Engineer: The target is a DUF1842 domain-containing protein from Pseudomonadota, with this sequence: MSDHPIGYYIVKLRGTFGTVMPGAPTLELSLGVNVANGAVTGTAEISQAIAPPNGNLHFPVHGHLFNPSIAHGLKLLVLEGQYVVSFPPPAIGSYLAHFNGAFILDDHWAGEGSYSYGNHRVGPVHVTRLAD

The starting design, an 81-residue minibinder, is: NDEEEDKFIDYISSTVTSEEDIEFLEALISLFDRMIRSLRDDEDESDDEDEVEDIRDLIDFFERLLRRLRRLLRRLIRRLS

Modelled complex:
Amino acid sequence: MSDHPIGYYIVKLRGTFGTVMPGAPTLELSLGVNVANGAVTGTAEISQAIAPPNGNLHFPVHGHLFNPSIAHGLKLLVLEGQYVVSFPPPAIGSYLAHFNGAFILDDHWAGEGSYSYGNHRVGPVHVTRLAD
Amino acid sequence: NDEEEDKFIDYISSTVTSEEDIEFLEALISLFDRMIRSLRDDEDESDDEDEVEDIRDLIDFFERLLRRLRRLLRRLIRRLS
Repeated sequence: MSDHPIGYYIVKLRGTFGTVMPGAPTLELSLGVNVANGAVTGTAEISQAIAPPNGNLHFPVHGHLFNPSIAHGLKLLVLEGQYVVSFPPPAIGSYLAHFNGAFILDDHWAGEGSYSYGNHRVGPVHVTRLAD
Repeated sequence: NDEEEDKFIDYISSTVTSEEDIEFLEALISLFDRMIRSLRDDEDESDDEDEVEDIRDLIDFFERLLRRLRRLLRRLIRRLS
């Protein structure tokens, strides 16, 4: 029997950027965490009020949760993912854009982070846990 | 602990590989710097000796991570130049 608790849990997070500009993106994460090894899988949704070619994005993510100090309850969450972007007409085809995110969170899954998707950079991002 | 620190740094190193990742890594460094500053404020405000020692240990941990992240940033910039 493993010494680690048997378990897998879901956490939902929202990342907001205190905006200087209208239409700042909002990140929503639905993450499953493997308690035994800290592996994380889930989905990301990035929404913007004004985002011409990129609208709302929805894509899978994966990463890891690191616990550098269990006594202080700190979490380091790192995520990456990819999503497809179609070239606007008359061009034909598509390419993969990349998402990267990193977050420093407390025992309540609240804290700060930074993420990027494609050529967009978002940070500092305020993170809170969403109710089930 | 040292194993979790190494795993984190290795993960970041494998993730940040291109010129556009420079800004992401700089943003991450800024986040750790703000965390350290916040912890130093907490240290100054606490009158619990055990709490102060715990805060100092955490500051030392984040300062080590910050130095390693800055090293990664310099290597990335050099590699891409």

Where does it sit?

Analyst: Across a face of strands and neighbouring loops. Its first helix lies over target F66, L76 and V78, its second runs past A102, I104, E112 and R121, and its third meets the loop carrying P68, H72 and L74. All structures and binding effects here are computed, and none is measured.

Engineer: What does the binder edit F32L do?

Analyst: Predicted affinity holds about level, so the starting design remains the current lead. F32 rests on target L76 and I104, while the smaller leucine only grazes I104. Binder L31 gains contact with target A102 and F103, which may compensate.

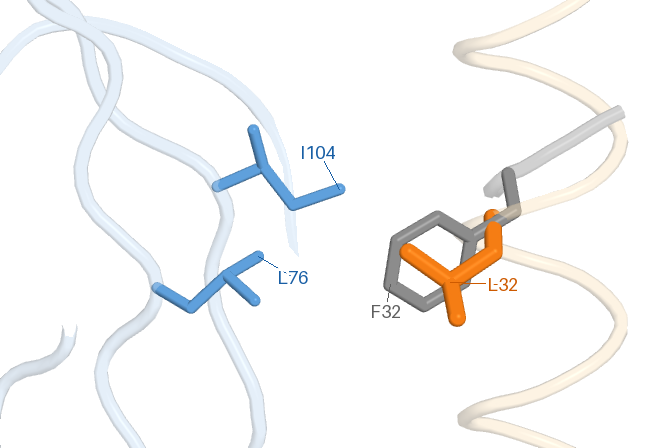
F32L is shown with target L76 and I104, with the old side chain gray, the new one orange and target residues blue. In every panel, a dashed line is a polar contact in that particular model; the description keeps to bonds found in a majority of the models.

Engineer: And S38K?

Analyst: Predicted affinity rises, and this mutant becomes the current lead. Serine has no lasting contact with the target, whereas the long, positive lysine forms a salt bridge with target E112. That charge pairing probably explains the gain.

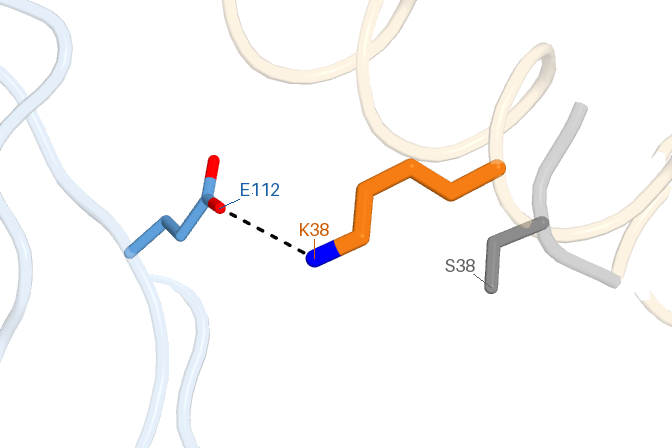
S38K is shown beside target E112.

Engineer: How does K7Y fare?

Analyst: It is inferior by the score and is dropped. In the first helix, K7 lies against target F66, and tyrosine adds H64. But binder N1 and E4 lose their hold on target P68, and binder Y11 leaves F66. The ring may gain its contact at its neighbours' expense.

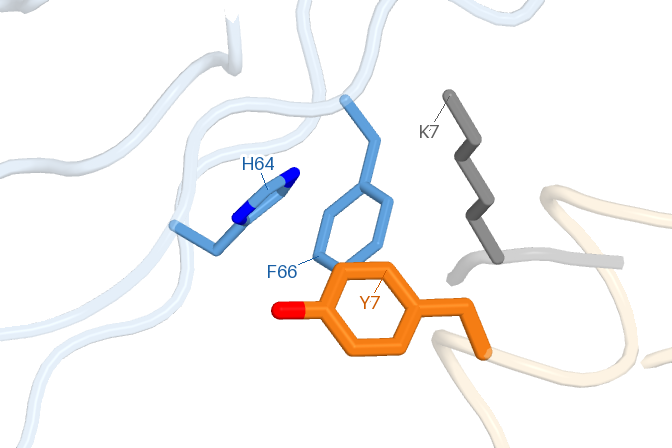
K7Y is shown with target H64 and F66.

Engineer: What about E4R+E23D?

Analyst: This mutant is expected to be a weaker binder than the current lead. E4 hydrogen-bonds to the target's N67 backbone and packs against N67 and P68, while arginine offers only a bond to the P68 backbone. D23 preserves the salt bridge to target R121. Lost packing at position 4 is a plausible cause, though the edits are not separated.

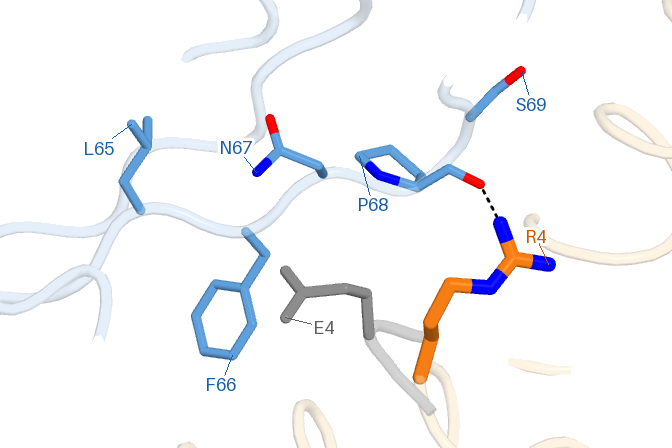
E4R is shown along target L65 through S69.

Engineer: What comes of E26Q+A27G?

Analyst: The pair is superior by the score, and both edits carry forward. Q26 now brushes target R121, and G27 brushes R121 as well as S114, which alanine already skims. Such faint contacts explain little. Removing a methyl group and a charge may let the second helix settle differently, since binder D21 gains a hydrogen bond to target N100.

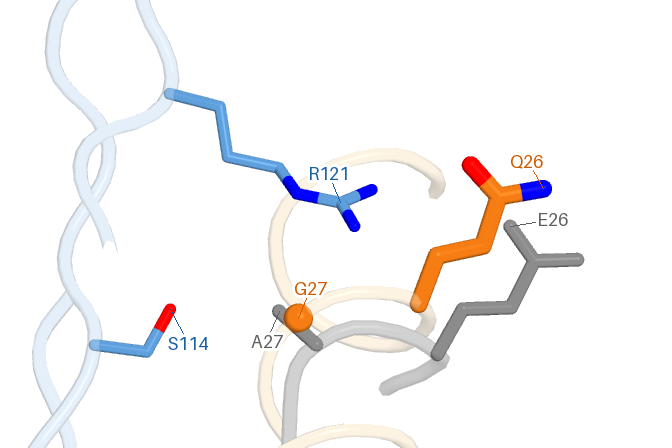
A27G and E26Q are shown with target S114 and R121.

Engineer: How does M35D+D54Y compare?

Analyst: The score is essentially unchanged, so the current lead stays. M35 covers target I104, while aspartate gives that up and brings negative charge near target E112. In the third helix, D54 hardly reaches target A71, but tyrosine lies against A71 and H72 and bonds to the H72 backbone. A loss and a gain may cancel.

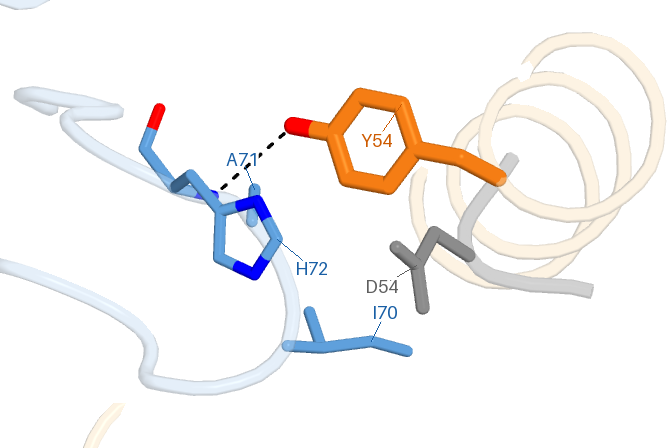
D54Y is shown with target I70, A71 and H72.

Engineer: And D21E?

Analyst: Predicted affinity falls, and aspartate is kept. D21 hydrogen-bonds to target N100, whereas glutamate finds no stable partner. The charge is the same, so the extra methylene probably puts the carboxylate out of position.

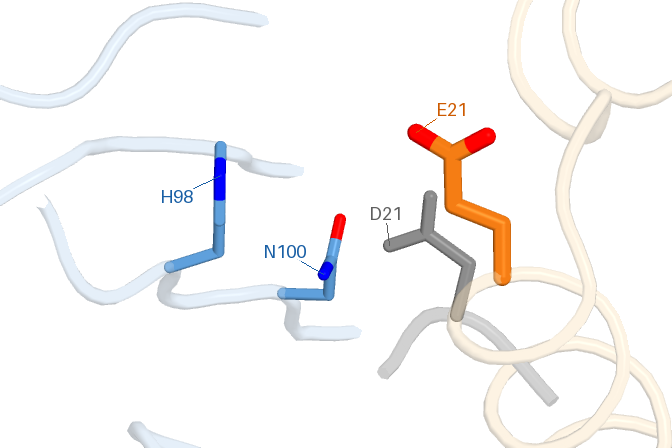
D21E is shown near target H98 and N100.

Engineer: What happens with E4M+E23I?

Analyst: This mutant is expected to be a stronger binder and takes over as the current lead. Methionine trades the bond to target N67 for packing across F66, N67 and P68. Isoleucine gives up the R121 salt bridge but nestles against target S116, N119, H120 and R121. Binder Y11 and D21 also gain hydrogen bonds, to the target's H62 backbone and to H98 respectively. Broader nonpolar contact seems to outweigh the lost bonds, though neither edit can be credited alone.

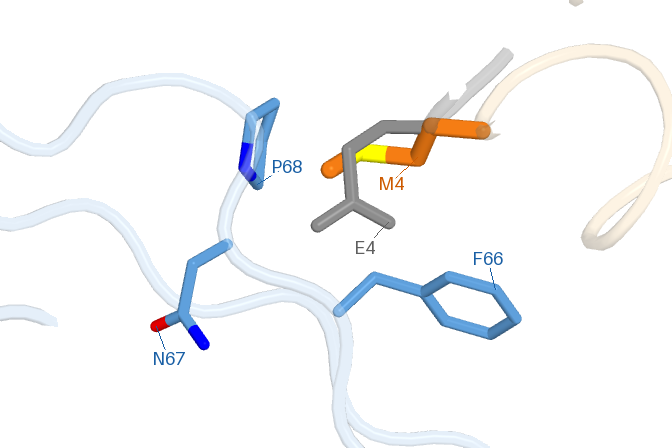
E4M is shown with target F66, N67 and P68.

Engineer: What about F8P+F24Y?

Analyst: Predicted affinity falls sharply, and neither edit is kept. F8 spans target F66, L76 and V78, while proline loses V78 and, lacking a backbone amide hydrogen, may distort the first helix. F24 lies on target N100, G101 and A102, and tyrosine loses A102, perhaps because its hydroxyl fits poorly. Either edit could be responsible.

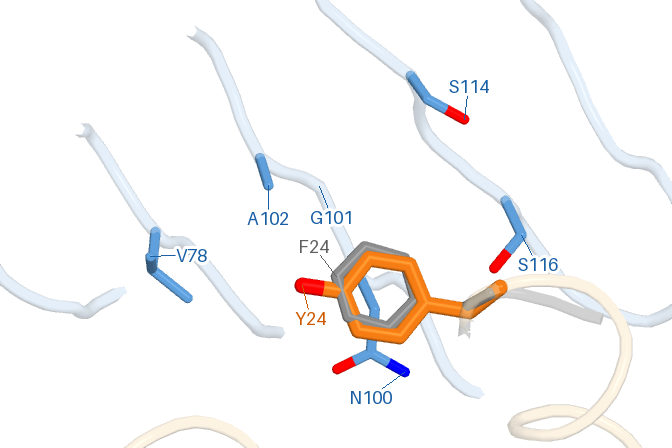
F24Y is shown among target V78, N100, G101, A102, S114 and S116.

Engineer: How does F24L+F61L do?

Analyst: It is inferior to the current lead by the score. L24 touches target V78 and N100 but leaves G101 and A102, while L61 meets target P68 just as phenylalanine does. That points tentatively to position 24. Glycine and alanine expose a shallow surface, which a flat ring may cover better than a branched chain.

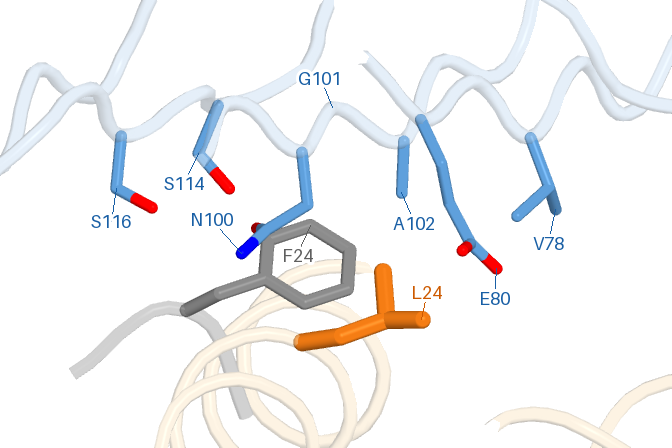
F24L is shown with target V78, E80, N100, G101, A102, S114 and S116.

Engineer: And E20Q+L31F?

Analyst: A weaker binder is expected, so both edits are set aside. Q20 keeps the bond to the target's H98 backbone, adds one to the L96 backbone, and swaps G118 contact for A97. F31 retains target I104, E112 and G113 but trades A102 for S114. Binder I23 also slips off target S116 and H120, so the bulkier ring may be shifting the helix.

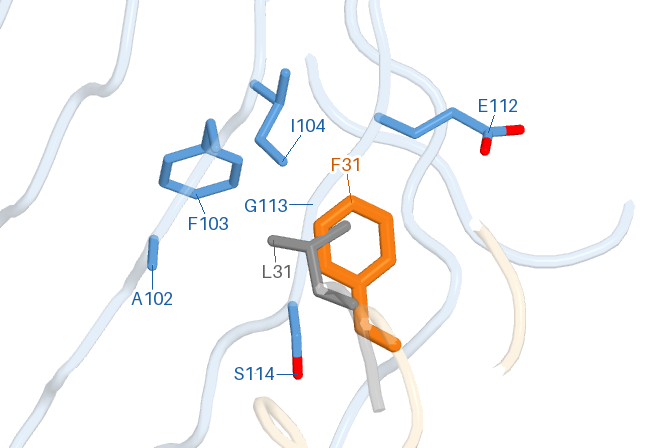
L31F is shown with target A102, F103, I104, E112, G113 and S114.

Engineer: What does Q26E+E51D change?

Analyst: Predicted affinity is about the same, and the current lead stands. Either residue at 26 only skims target R121. D51 makes a hydrogen bond to target H72 that E51 lacks, with no evident benefit. Since restoring E26 seems harmless, the earlier gain may owe more to A27G, although E51D clouds the comparison.

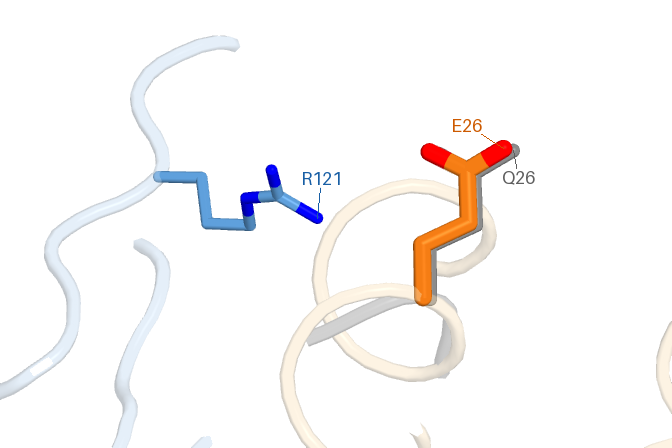
Q26E is shown beside target R121.

Engineer: How about F24L+D54F?

Analyst: By the score it is far inferior, and it is discarded. Leucine again leaves target G101 and A102, this time touching N100 and S114. F54 packs against target A71 and H72, which aspartate only grazes, and its backbone bonds to H72. Binder Y11 and E20 lose their bonds to the target backbone, as in the other F24L mutant. That repetition implicates position 24, but F54 may deepen the loss.

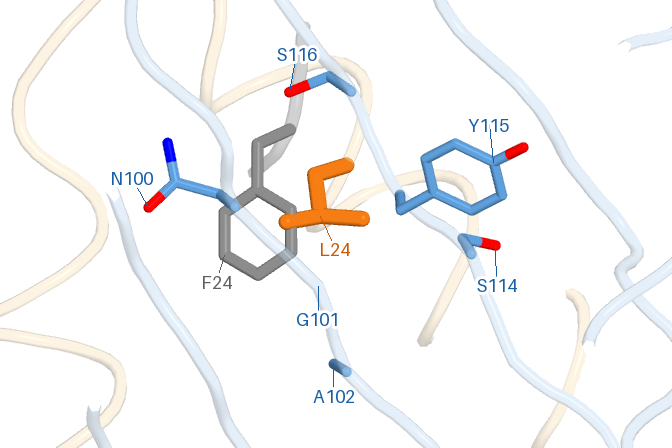
F24L is shown with target N100, G101, A102, S114, Y115 and S116.

Engineer: And F24N+L58I?

Analyst: This is expected to be a much weaker binder than the current lead. Asparagine abandons target N100, G101 and A102 for hydrogen bonds with S116 and R121. In the third helix, L58 contacts target P68, S69, H72 and L74, while isoleucine keeps only H72 and L74. The new polar bonds apparently cannot repay the packing lost at the two positions.

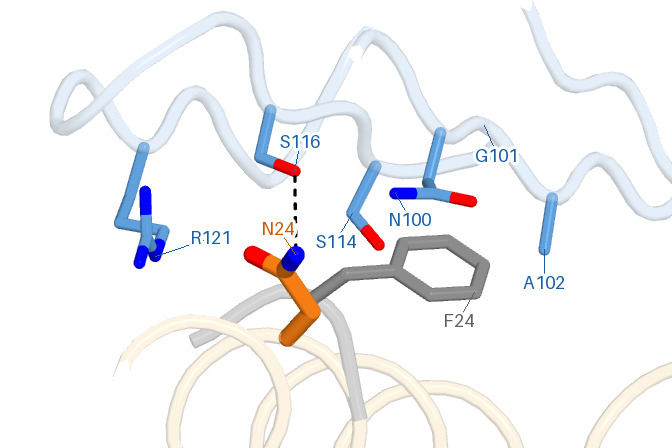
F24N is shown with target N100, G101, A102, S114, S116 and R121.

Engineer: What is the result for E20V+I23E?

Analyst: Predicted affinity falls, so neither edit carries forward. Valine touches target G118 and N119 but loses glutamate's bond to the H98 backbone. E23 contacts only target R121, without a salt bridge, giving up isoleucine's wider footprint. Binder D21 also loses its bond to target H98. Both edits plausibly loosen this end of the second helix.

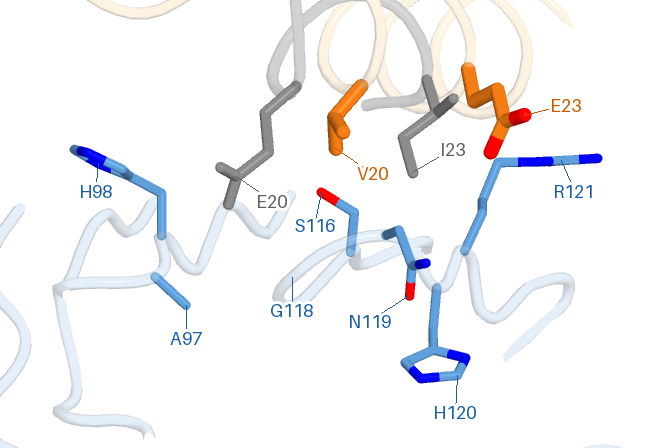
I23E and E20V are shown with target A97, H98, S116 and G118 through R121.

Engineer: And D54N+F61M?

Analyst: The score barely moves, and the current lead is retained. D54 only brushes target A71 and H72, so little is lost when asparagine makes no lasting contact. Methionine rests on target P68 as phenylalanine does, suggesting that position 61 can manage without a ring.

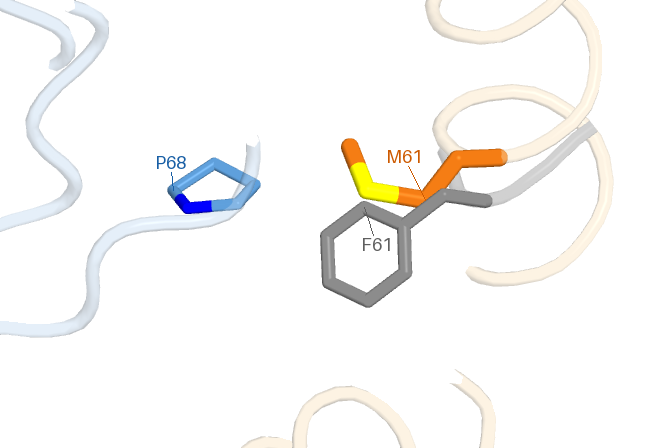
F61M is shown against target P68.

Engineer: Which design is best overall?

Analyst: The one carrying E4M+E23I+E26Q+A27G+S38K. It is far superior to the start by the score, and its interface is predicted with confidence. Its sequence is: NDEMEDKFIDYISSTVTSEEDIIFLQGLISLFDRMIRKLRDDEDESDDEDEVEDIRDLIDFFERLLRRLRRLLRRLIRRLS

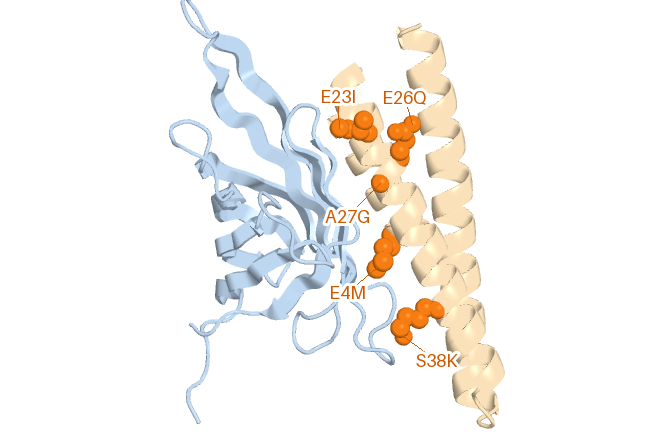
The whole final complex is shown with the target pale blue, the binder pale orange and side chains that differ from the start as orange spheres.

Engineer: So what does this target want from a binder?

Analyst: The predictions favor broad nonpolar coverage. In the binder's first helix, that means M4 on target F66 through P68, with F8 and Y11 over the adjoining strands. In the second, it means I23 beside target H120 and R121, L31 on A102 and I104, and a flat F24 over N100 through A102. Every mutant replacing F24 is predicted to bind more weakly, though each carries a second edit. In the third helix, binder L58 covers the target's loop, and position 61 appears to accept methionine as well as phenylalanine.

Favored polar residues are binder E20 at the target's H98 backbone, a short D21 at H98 and N100, and R34 at E112. Lysine at 38 is favored too, although its salt bridge is not among the final model's contacts. Glycine at 27 may help the fit.

The predictions argue against tyrosine at binder position 7 and glutamate at 21. Less certainly, given the paired edits, they also argue against proline at 8, a ring at 31, isoleucine at 58, and charged residues in place of M4 or I23.